Scientist: A lone tyrosine sits among the mostly aliphatic and acidic side chains of this site on sporulation protein YqfC, from Natroniella.

The target sequence is: MGRKEEVKAKITEMFNLPQDVVLNLPRLVLIGNLDLLIENHRGIIYYSPELIKVRIYHGLILIEGSELLIEELDKDTIVINGVLNDFSFKLD

The starting antibody Fv is: VH: EVQLLESGGGLVQPGGSLRLSCAASGFTVSKHVMSWVRQAPGKGLEWVSAIYPVGGNTYYADSVKGRFTISRDNSKNTLYLQMNSLRAEDTAVYYCAKKGFPGRGFEFWGQGTLVTVSS VL: DIQMTQSPSSLSASVGDRVTITCRASQSVINRLNWYQQKPGKAPKLLIYAASSLQSGVPSRFSGSGSGTDFTLTISSLQPEDFATYYCQQEVSRIWTFGQGTKVEIK

Computed backbone of the complex, before any changes:
Amino acid sequence: MGRKEEVKAKITEMFNLPQDVVLNLPRLVLIGNLDLLIENHRGIIYYSPELIKVRIYHGLILIEGSELLIEELDKDTIVINGVLNDFSFKLD
Amino acid sequence: EVQLLESGGGLVQPGGSLRLSCAASGFTVSKHVMSWVRQAPGKGLEWVSAIYPVGGNTYYADSVKGRFTISRDNSKNTLYLQMNSLRAEDTAVYYCAKKGFPGRGFEFWGQGTLVTVSS
Amino acid sequence: DIQMTQSPSSLSASVGDRVTITCRASQSVINRLNWYQQKPGKAPKLLIYAASSLQSGVPSRFSGSGSGTDFTLTISSLQPEDFATYYCQQEVSRIWTFGQGTKVEIK
Repeated sequence: MGRKEEVKAKITEMFNLPQDVVLNLPRLVLIGNLDLLIENHRGIIYYSPELIKVRIYHGLILIEGSELLIEELDKDTIVINGVLNDFSFKLD
Repeated sequence: EVQLLESGGGLVQPGGSLRLSCAASGFTVSKHVMSWVRQAPGKGLEWVSAIYPVGGNTYYADSVKGRFTISRDNSKNTLYLQMNSLRAEDTAVYYCAKKGFPGRGFEFWGQGTLVTVSS
Repeated sequence: DIQMTQSPSSLSASVGDRVTITCRASQSVINRLNWYQQKPGKAPKLLIYAASSLQSGVPSRFSGSGSGTDFTLTISSLQPEDFATYYCQQEVSRIWTFGQGTKVEIK
């Protein structure tokens, strides 16, 4: 268990939350309508300049816009740049 | 342990072509924005081109658009710049650069490879 | 395109001097402004990112400030290894542009 997961486990215990909920929540940081950072993703399942679909633990995030680009992609983080019009969750 | 190594520079006549390579180690090229930046002798830095992760979107400076093509080969972890219809003003040292996360700039640069376009 | 204008184009200074270089953008770049150092025959080296954040391994005598359109790089006490050319660069658009450079020379 890494230090990040240890911190999440302690938060789960403090607030009496289900551990799998806390450890698997996506974190979204939006900087204006230009940059969207997504942490704790499960991969990209669709990409176009108008629509990106990102898998998360309990469903999908749909990102709609124009001139959408993926600036960074690693196992924990995706950075999306472009004109972001909408984003929504499609939960399982 | 990030390393970038450019190659393929040389002397070429106007109207000719060259292909530059940038072998990368210590990271996966296809997961980051990669860029070419050039510097003519005695001049400043000029951004040339970039390629984005996923989808392979590319952007070019106006001075090279239509003549240069950036690409990558993910199996070789290598970035390329195909330069066609070369002109004297394309004479420069060409650097390969890895961009960091947004707001972090070009964190890693290669040593550069010299392209000379001359009759 | 966003135009980046550095001032001065060159300067002469002595070891120990306080050196200030400015960079002006033609439109707001928020805090997405980077500074690079380049020595002759070498690749550029990132010094400052996000206007004021010091890159790992860069001496604390270097500092950056500003936001929007006006930015400053300061060297608090110039050292012999600091004689170089300095470039600002905006990172807010997809067409990334550099300033023309500022050469810092020995007086």

Colleague: All the structures and binding effects here are computed predictions, not measurements. HC and LC mark the binder's heavy and light chains, and residues with neither label belong to the target. Numbering is sequential along each chain.

Scientist: HC Phe101, in CDR-H3, rests against Glu72, Thr77 and Val79. Does swapping HC Phe101 to Thr weaken binding?

Colleague: No, it greatly strengthens predicted binding, and this becomes the baseline. Threonine hydrogen-bonds to Glu72 and touches Glu71 and Val79. Although some hydrogen bonds go elsewhere, Glu71 gains a backbone bond with HC Val33 and a salt bridge with HC Lys99. The smaller side chain probably lets the loops settle against this acidic strand.

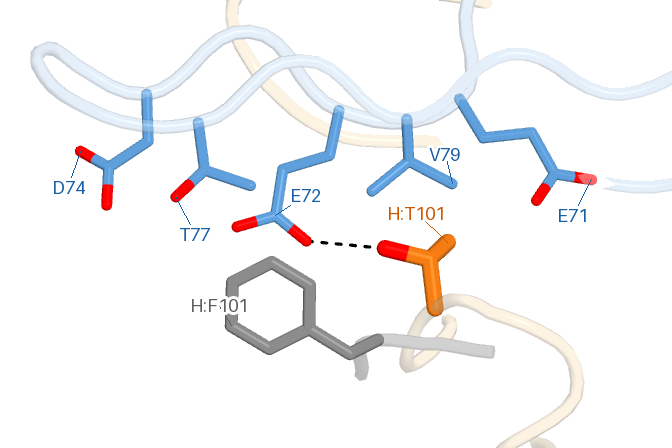
HC Phe101 (gray) to Thr (orange), with target Glu71, Glu72, Asp74, Thr77 and Val79 in blue. Each close-up shows one of several predicted models, with close polar atoms joined by dashes; the description keeps to bonds found in a majority of the models.

Scientist: HC Lys31, in CDR-H1, lies against Leu73 and pairs with its backbone. How would HC Lys31 to Ser change engagement with the target?

Colleague: It strengthens modelled engagement, so the serine is kept. The backbone pairing survives, while serine adds a hydrogen bond to the Leu73 backbone and touches Asp74. Its short hydroxyl side chain seems well placed for the strand's edge.

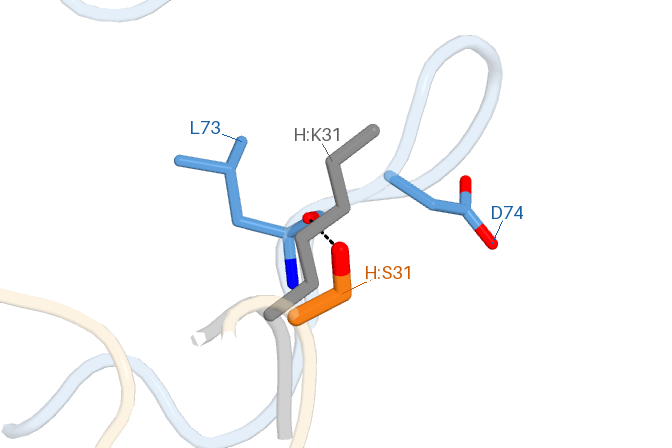
HC Lys31 to Ser, beside Leu73 and Asp74.

Scientist: HC Gly55, in CDR-H2, grazes Tyr47, while HC Thr101 bonds to Glu72 and touches Glu71 and Val79. Do HC Gly55 to Phe and HC Thr101 to Lys strengthen binding?

Colleague: No, predicted binding gets weaker, and the baseline stands. Phenylalanine meets Tyr47, and lysine reaches Leu37 and salt-bridges Glu72, but HC Asn57 loses its hydrogen bond to Tyr47. Added bulk at either position may unsettle the neighbours.

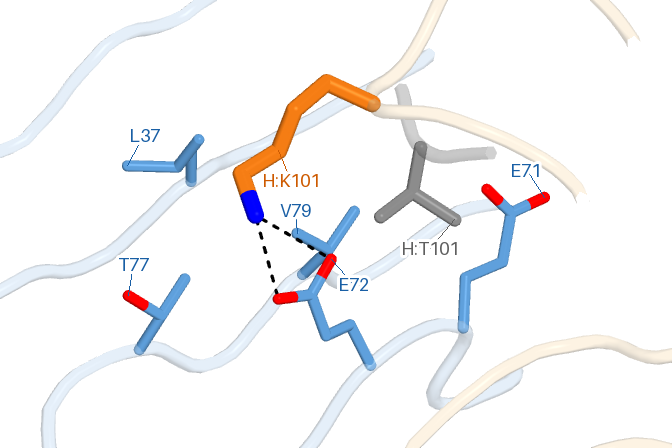
HC Thr101 to Lys, with Leu37, Glu71, Glu72 and Val79.

Scientist: HC Ser31 bonds to Leu73, HC Val54 contacts Tyr47 and Ile70, and HC Pro102 sits on Ile31 and Asp35. Do HC Ser31 to Glu, HC Val54 to Gln and HC Pro102 to Thr reduce affinity?

Colleague: Yes, computed affinity falls sharply, and none is kept. The variant has no reliable placement, so contacts cannot explain it. A glutamate near Asp74 might be repelled, but that is conjecture.

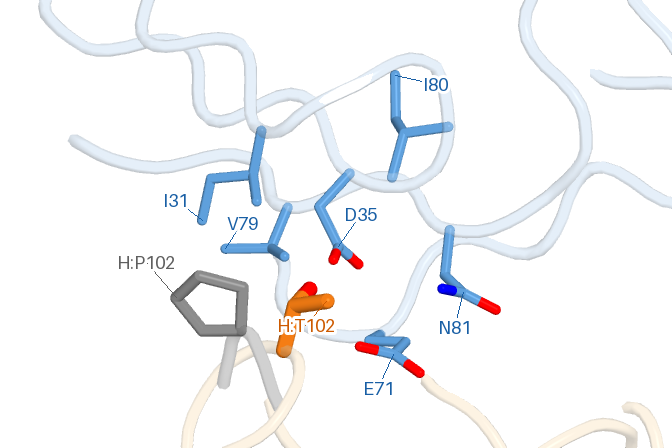
HC Pro102 to Thr, overlaid on the earlier pose, near Ile31, Asp35 and Val79.

Scientist: HC Pro53 nestles against Ile70 and Glu71, and LC Ile30 brushes Leu34. If a variant with HC Pro53 to Lys and LC Ile30 to Thr were built, would it beat the baseline?

Colleague: Probably not; it is predicted to fall far short. No dependable binding geometry emerges. Losing the compact, rigid proline could disturb CDR-H2, though this trial cannot separate the swaps.

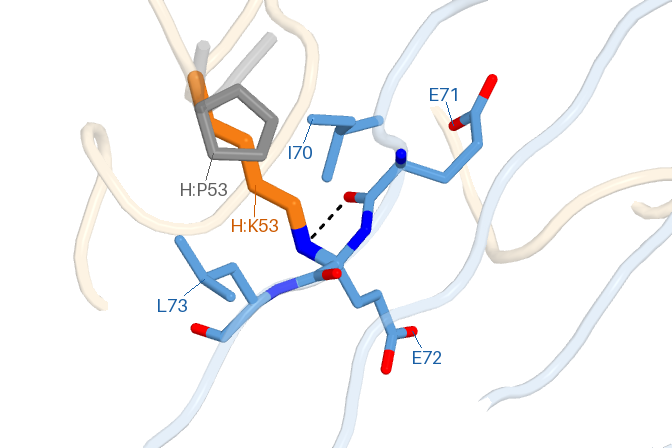
HC Pro53 to Lys, alongside Ile70 through Leu73.

Scientist: HC Gly55 skims Tyr47, HC Asn57 hydrogen-bonds to it, and LC Arg94 bonds to Asn81 and the Glu67 backbone. The latter two binder residues also touch Leu69. Do HC Gly55 to Ile, HC Asn57 to Asp and LC Arg94 to Lys weaken binding?

Colleague: Yes, severely in the prediction, so they are dropped. Isoleucine contacts Tyr47 and lysine retains Leu69, but those hydrogen bonds all disappear. Lysine probably cannot reproduce arginine's spread of donors, and aspartate lacks asparagine's amide donor.

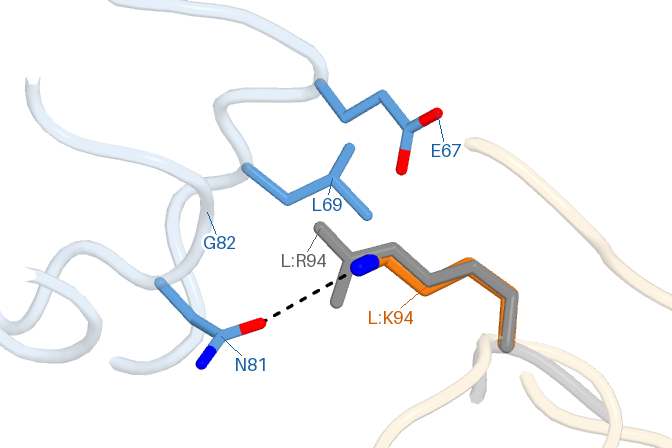
LC Arg94 to Lys, with Glu67, Leu69, Asn81 and Gly82.

Scientist: LC Ile30, in CDR-L1, only just reaches Leu34. How would LC Ile30 to Asn change engagement?

Colleague: Predicted engagement is essentially unchanged, and the baseline keeps isoleucine. Asparagine makes no lasting contact, which suggests that the brush with Leu34 contributes little.

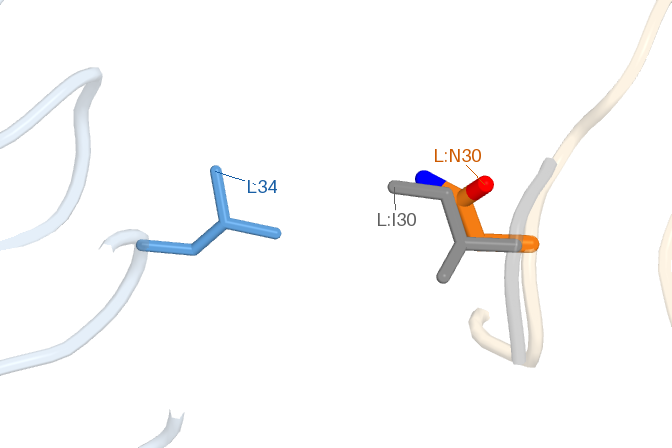
LC Ile30 to Asn, near Leu34.

Scientist: In the same loop, LC Arg32 forms a salt bridge with Asp35. Does LC Arg32 to Ile strengthen binding?

Colleague: No, modelled binding gets much weaker, so arginine stays. The variant cannot be placed with confidence. Removing the positive partner of Asp35 is the likely cause, since a hydrocarbon side chain cannot offset that charge.

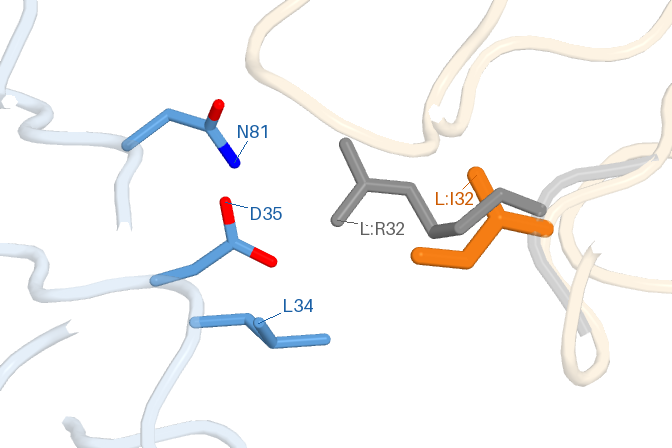
LC Arg32 to Ile, overlaid on the earlier pose, with Leu34, Asp35 and Asn81.

Scientist: Take HC Gly55 beside Tyr47, LC Arg32 paired with Asp35, and LC Arg94 bonded to Glu67 and Asn81. Do HC Gly55 to Gln, LC Arg32 to Lys and LC Arg94 to Glu reduce affinity?

Colleague: Yes, expected affinity drops steeply, and the baseline holds. Glutamine meets Tyr47, and lysine keeps the Asp35 bridge while touching Leu34. Glutamate retains only the Leu69 contact, and HC Asn57 lets go of Tyr47 and Leu69. Lost hydrogen bonds and extra negative charge beside an acidic surface may both contribute.

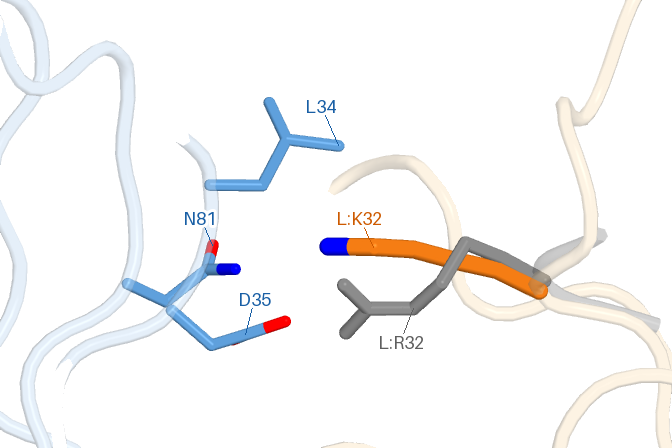
LC Arg32 to Lys, with Leu34, Asp35 and Asn81.

Scientist: HC Pro102, in CDR-H3, lies on Ile31 and Asp35. Would a variant with just HC Pro102 to Arg beat the baseline?

Colleague: Probably not; the prediction puts it far behind. Arginine reaches Leu37, salt-bridges Glu39 and makes a backbone hydrogen bond with Glu72. However, the bonds from HC Val33 to Glu71 and HC Thr101 to Glu72 break. The new arrangement apparently sacrifices the fit along the strand.

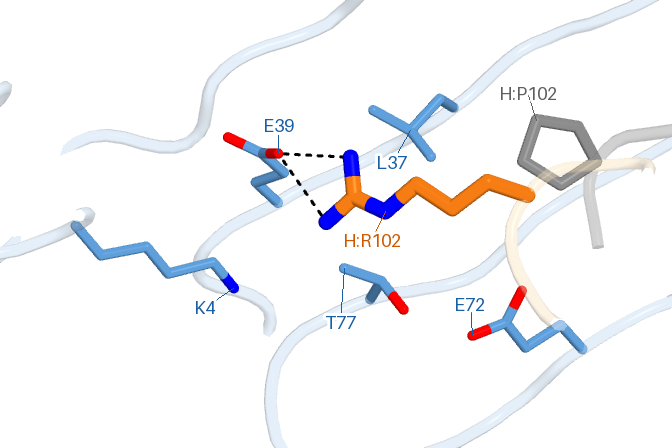
HC Pro102 to Arg, with the old binder overlaid on the new pose, near Leu37, Glu39 and Glu72.

Scientist: LC Arg94, in CDR-L3, lies across Leu69 and bonds to Asn81 and the Glu67 backbone. Does LC Arg94 to Ile alone weaken binding?

Colleague: Yes, the predicted loss is large, and arginine remains. Isoleucine has no steady contact, and HC Thr101 also loses its hold on Glu71, Glu72 and Val79. Arginine's reach and hydrogen bonds may help orient the whole Fv.

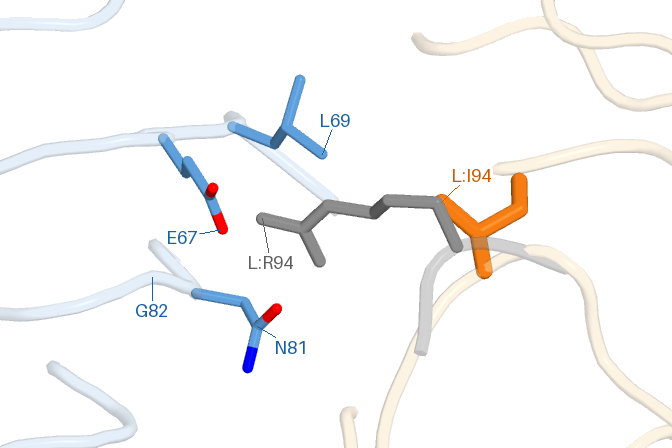
LC Arg94 to Ile, with Glu67, Leu69, Asn81 and Gly82.

Scientist: HC Tyr59 leans on Leu69, while HC Gly103 has no stable target contact. How would HC Tyr59 to Phe with HC Gly103 to Leu change engagement?

Colleague: The pair strengthens computed engagement, and both join the baseline. Phenylalanine still leans on Leu69 and leucine makes no persistent contact, so the contacts do not explain the gain. A less polar ring or a less flexible CDR-H3 might help.

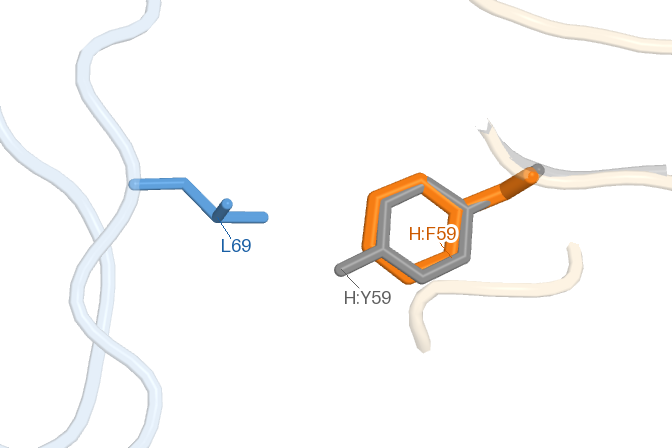
HC Tyr59 to Phe, beside Leu69.

Scientist: HC Ser31 bonds to Leu73, HC Pro102 covers Ile31 and Asp35, and LC Arg32 now touches Leu34 as well as bridging to Asp35. Do HC Ser31 to Met, HC Pro102 to Tyr and LC Arg32 to Asn strengthen binding?

Colleague: No, predicted binding gets far weaker, and none is carried forward. Methionine keeps the Leu73 backbone pairing without serine's extra bond, tyrosine merely grazes Val79, and asparagine loses contact. HC Val33 also loses its backbone bond. The missing Asp35 bridge is a plausible contributor, though the swaps are not tested apart.

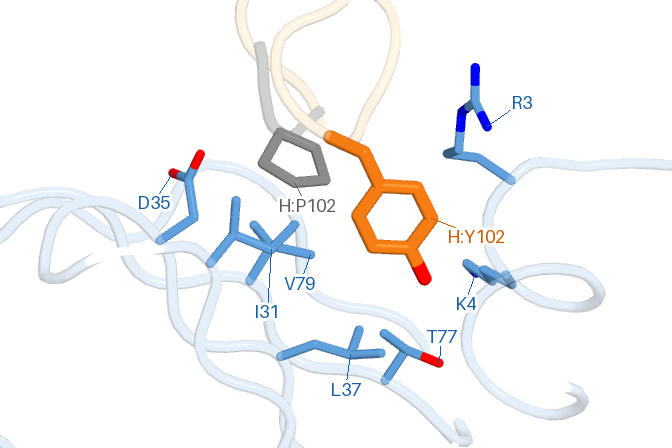
HC Pro102 to Tyr, with Ile31, Asp35, Leu37 and Val79.

Scientist: HC Val33 touches Glu71 and pairs with its backbone. Does HC Val33 to Ile reduce affinity?

Colleague: No, modelled affinity stays about as it is, and valine is retained. Isoleucine preserves both interactions, as one might expect when the hydrogen bond uses only backbone atoms. HC Lys99 loses its Glu71 salt bridge while HC Leu103 gains contact with Ile31, perhaps an even trade.

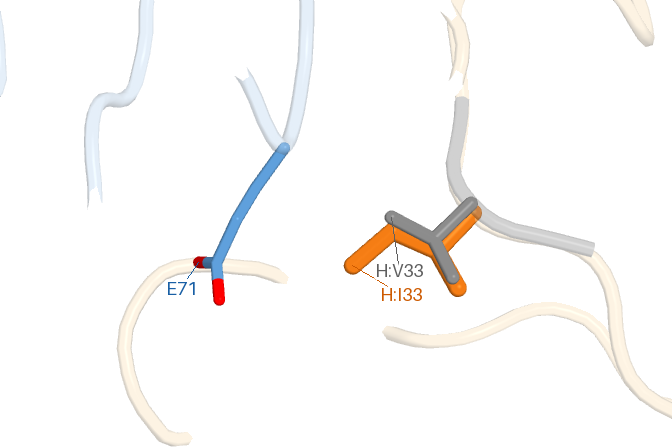
HC Val33 to Ile, beside Glu71.

Scientist: HC Pro53 fits against Ile70 and Glu71. If HC Pro53 to Tyr were built, would it beat the baseline?

Colleague: Probably not; it is expected to bind much more weakly. Tyrosine contacts Ile70 and Leu73 but leaves Glu71, and HC Asn57 loses its bond to Tyr47. Proline likely supports a loop shape that a large side chain disrupts.

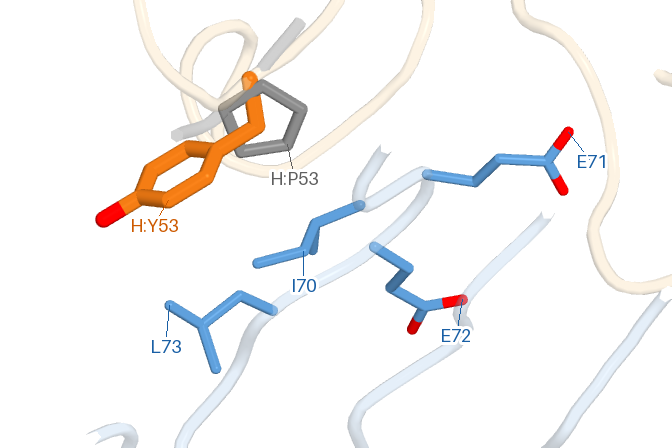
HC Pro53 to Tyr, alongside Ile70 through Leu73.

Scientist: HC Pro102 contacts Ile31 and Asp35, whereas LC Glu91 and LC Ile95, in CDR-L3, have no regular target partners. Do HC Pro102 to Phe, LC Glu91 to Tyr and LC Ile95 to Arg weaken binding?

Colleague: No, they strengthen predicted binding, and all enter the baseline. Phenylalanine spreads over Val29, Ile31, Asp35, Leu36, Leu37 and Val79, although HC Thr101 leaves Glu71 and Val79. Covering that largely hydrophobic patch is an appealing explanation. Neither new LC residue steadily touches the target, but they could contribute indirectly, so the credit belongs to the combination.

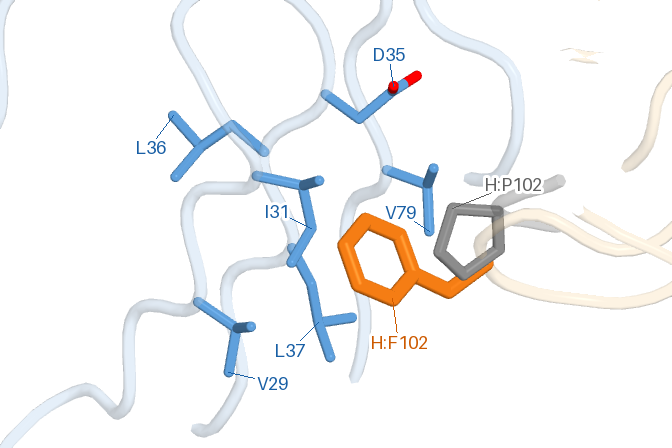
HC Pro102 to Phe, with Val29, Ile31, Asp35, Leu36, Leu37 and Val79.

Scientist: HC Thr101 now just hydrogen-bonds to Glu72. How would HC Thr101 to Ser change engagement?

Colleague: It leaves computed engagement about the same, so threonine stays. Serine makes the same bond, suggesting that a small side chain with a hydroxyl suffices and the methyl is dispensable.

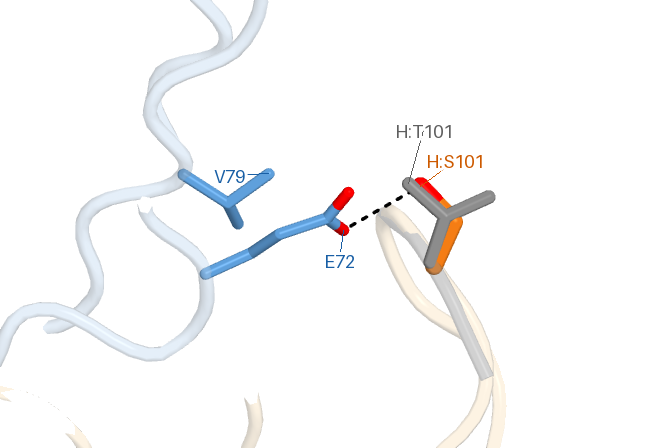
HC Thr101 to Ser, near Glu72 and Val79.

Scientist: HC His32 rests on Glu72, and HC Tyr52 spans Leu69 and Glu71. Do HC His32 to Arg and HC Tyr52 to Leu strengthen binding?

Colleague: No, predicted binding gets weaker, and neither is adopted. Arginine salt-bridges Glu72 and Asp74, but leucine reaches only Leu69. HC Ser31 loses its extra bond to Leu73, and HC Pro53 leaves Ile70. The new charge pairs seem not to repay the poorer fit.

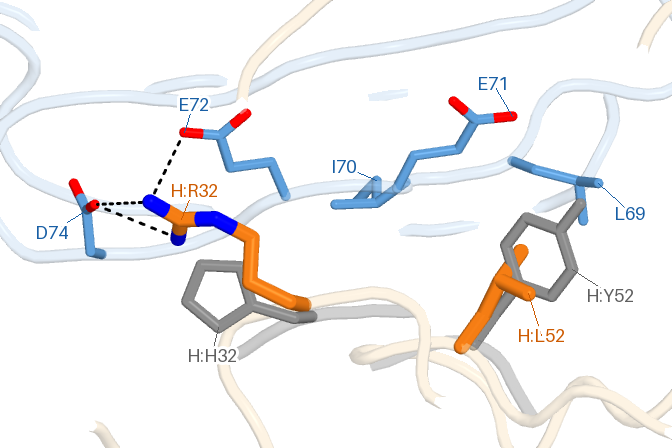
HC His32 to Arg and HC Tyr52 to Leu, with Leu69 through Glu72 and Asp74.

Scientist: Which design comes out best overall?

Colleague: The one carrying HC Lys31 to Ser, HC Tyr59 to Phe, HC Phe101 to Thr, HC Pro102 to Phe, HC Gly103 to Leu, LC Glu91 to Tyr and LC Ile95 to Arg. It is predicted to bind far better than the start, with a confidently modelled interface.

Its sequence is: VH: EVQLLESGGGLVQPGGSLRLSCAASGFTVSSHVMSWVRQAPGKGLEWVSAIYPVGGNTFYADSVKGRFTISRDNSKNTLYLQMNSLRAEDTAVYYCAKKGTFLRGFEFWGQGTLVTVSS VL: DIQMTQSPSSLSASVGDRVTITCRASQSVINRLNWYQQKPGKAPKLLIYAASSLQSGVPSRFSGSGSGTDFTLTISSLQPEDFATYYCQQYVSRRWTFGQGTKVEIK

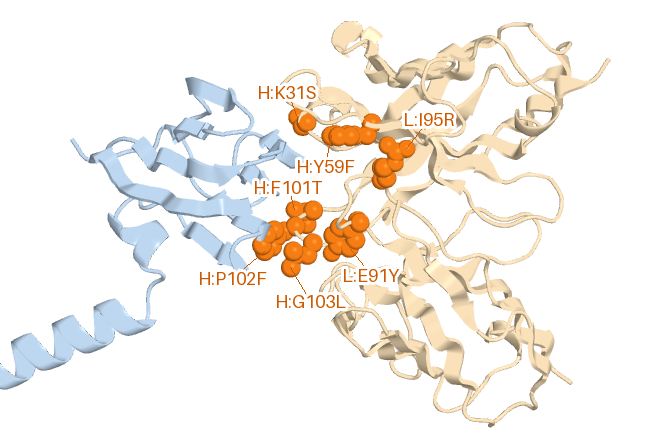
The whole final complex, with the target pale blue, the binder pale orange and side chains that differ from the start as orange spheres.

Scientist: So what does this target want from a binder?

Colleague: The predictions favor a close fit along the strand from Leu69 to Asp74. HC Ser31 and HC Val33 pair with its backbone, HC Lys99 meets the charge of Glu71, and a small hydroxyl residue at HC position 101 bonds to Glu72. In CDR-H2, the favored design keeps HC Pro53, aromatic rings at HC positions 52 and 59 against Leu69, and HC Asn57 bonded to Tyr47.

They also favor LC Arg32 opposite Asp35 and LC Arg94 reaching Asn81 and the Glu67 backbone. HC Phe102 covers the hydrophobic patch around Ile31, Leu37 and Val79, though its support comes only alongside the accompanying LC swaps. LC position 30 looks tolerant.

The predictions argue against bulk at HC positions 53 and 101, arginine at HC position 102, and hydrophobic replacements for LC Arg32 or LC Arg94. Even on this acidic surface, an added salt bridge is not expected to help when it costs the existing hydrogen bonds and close fit.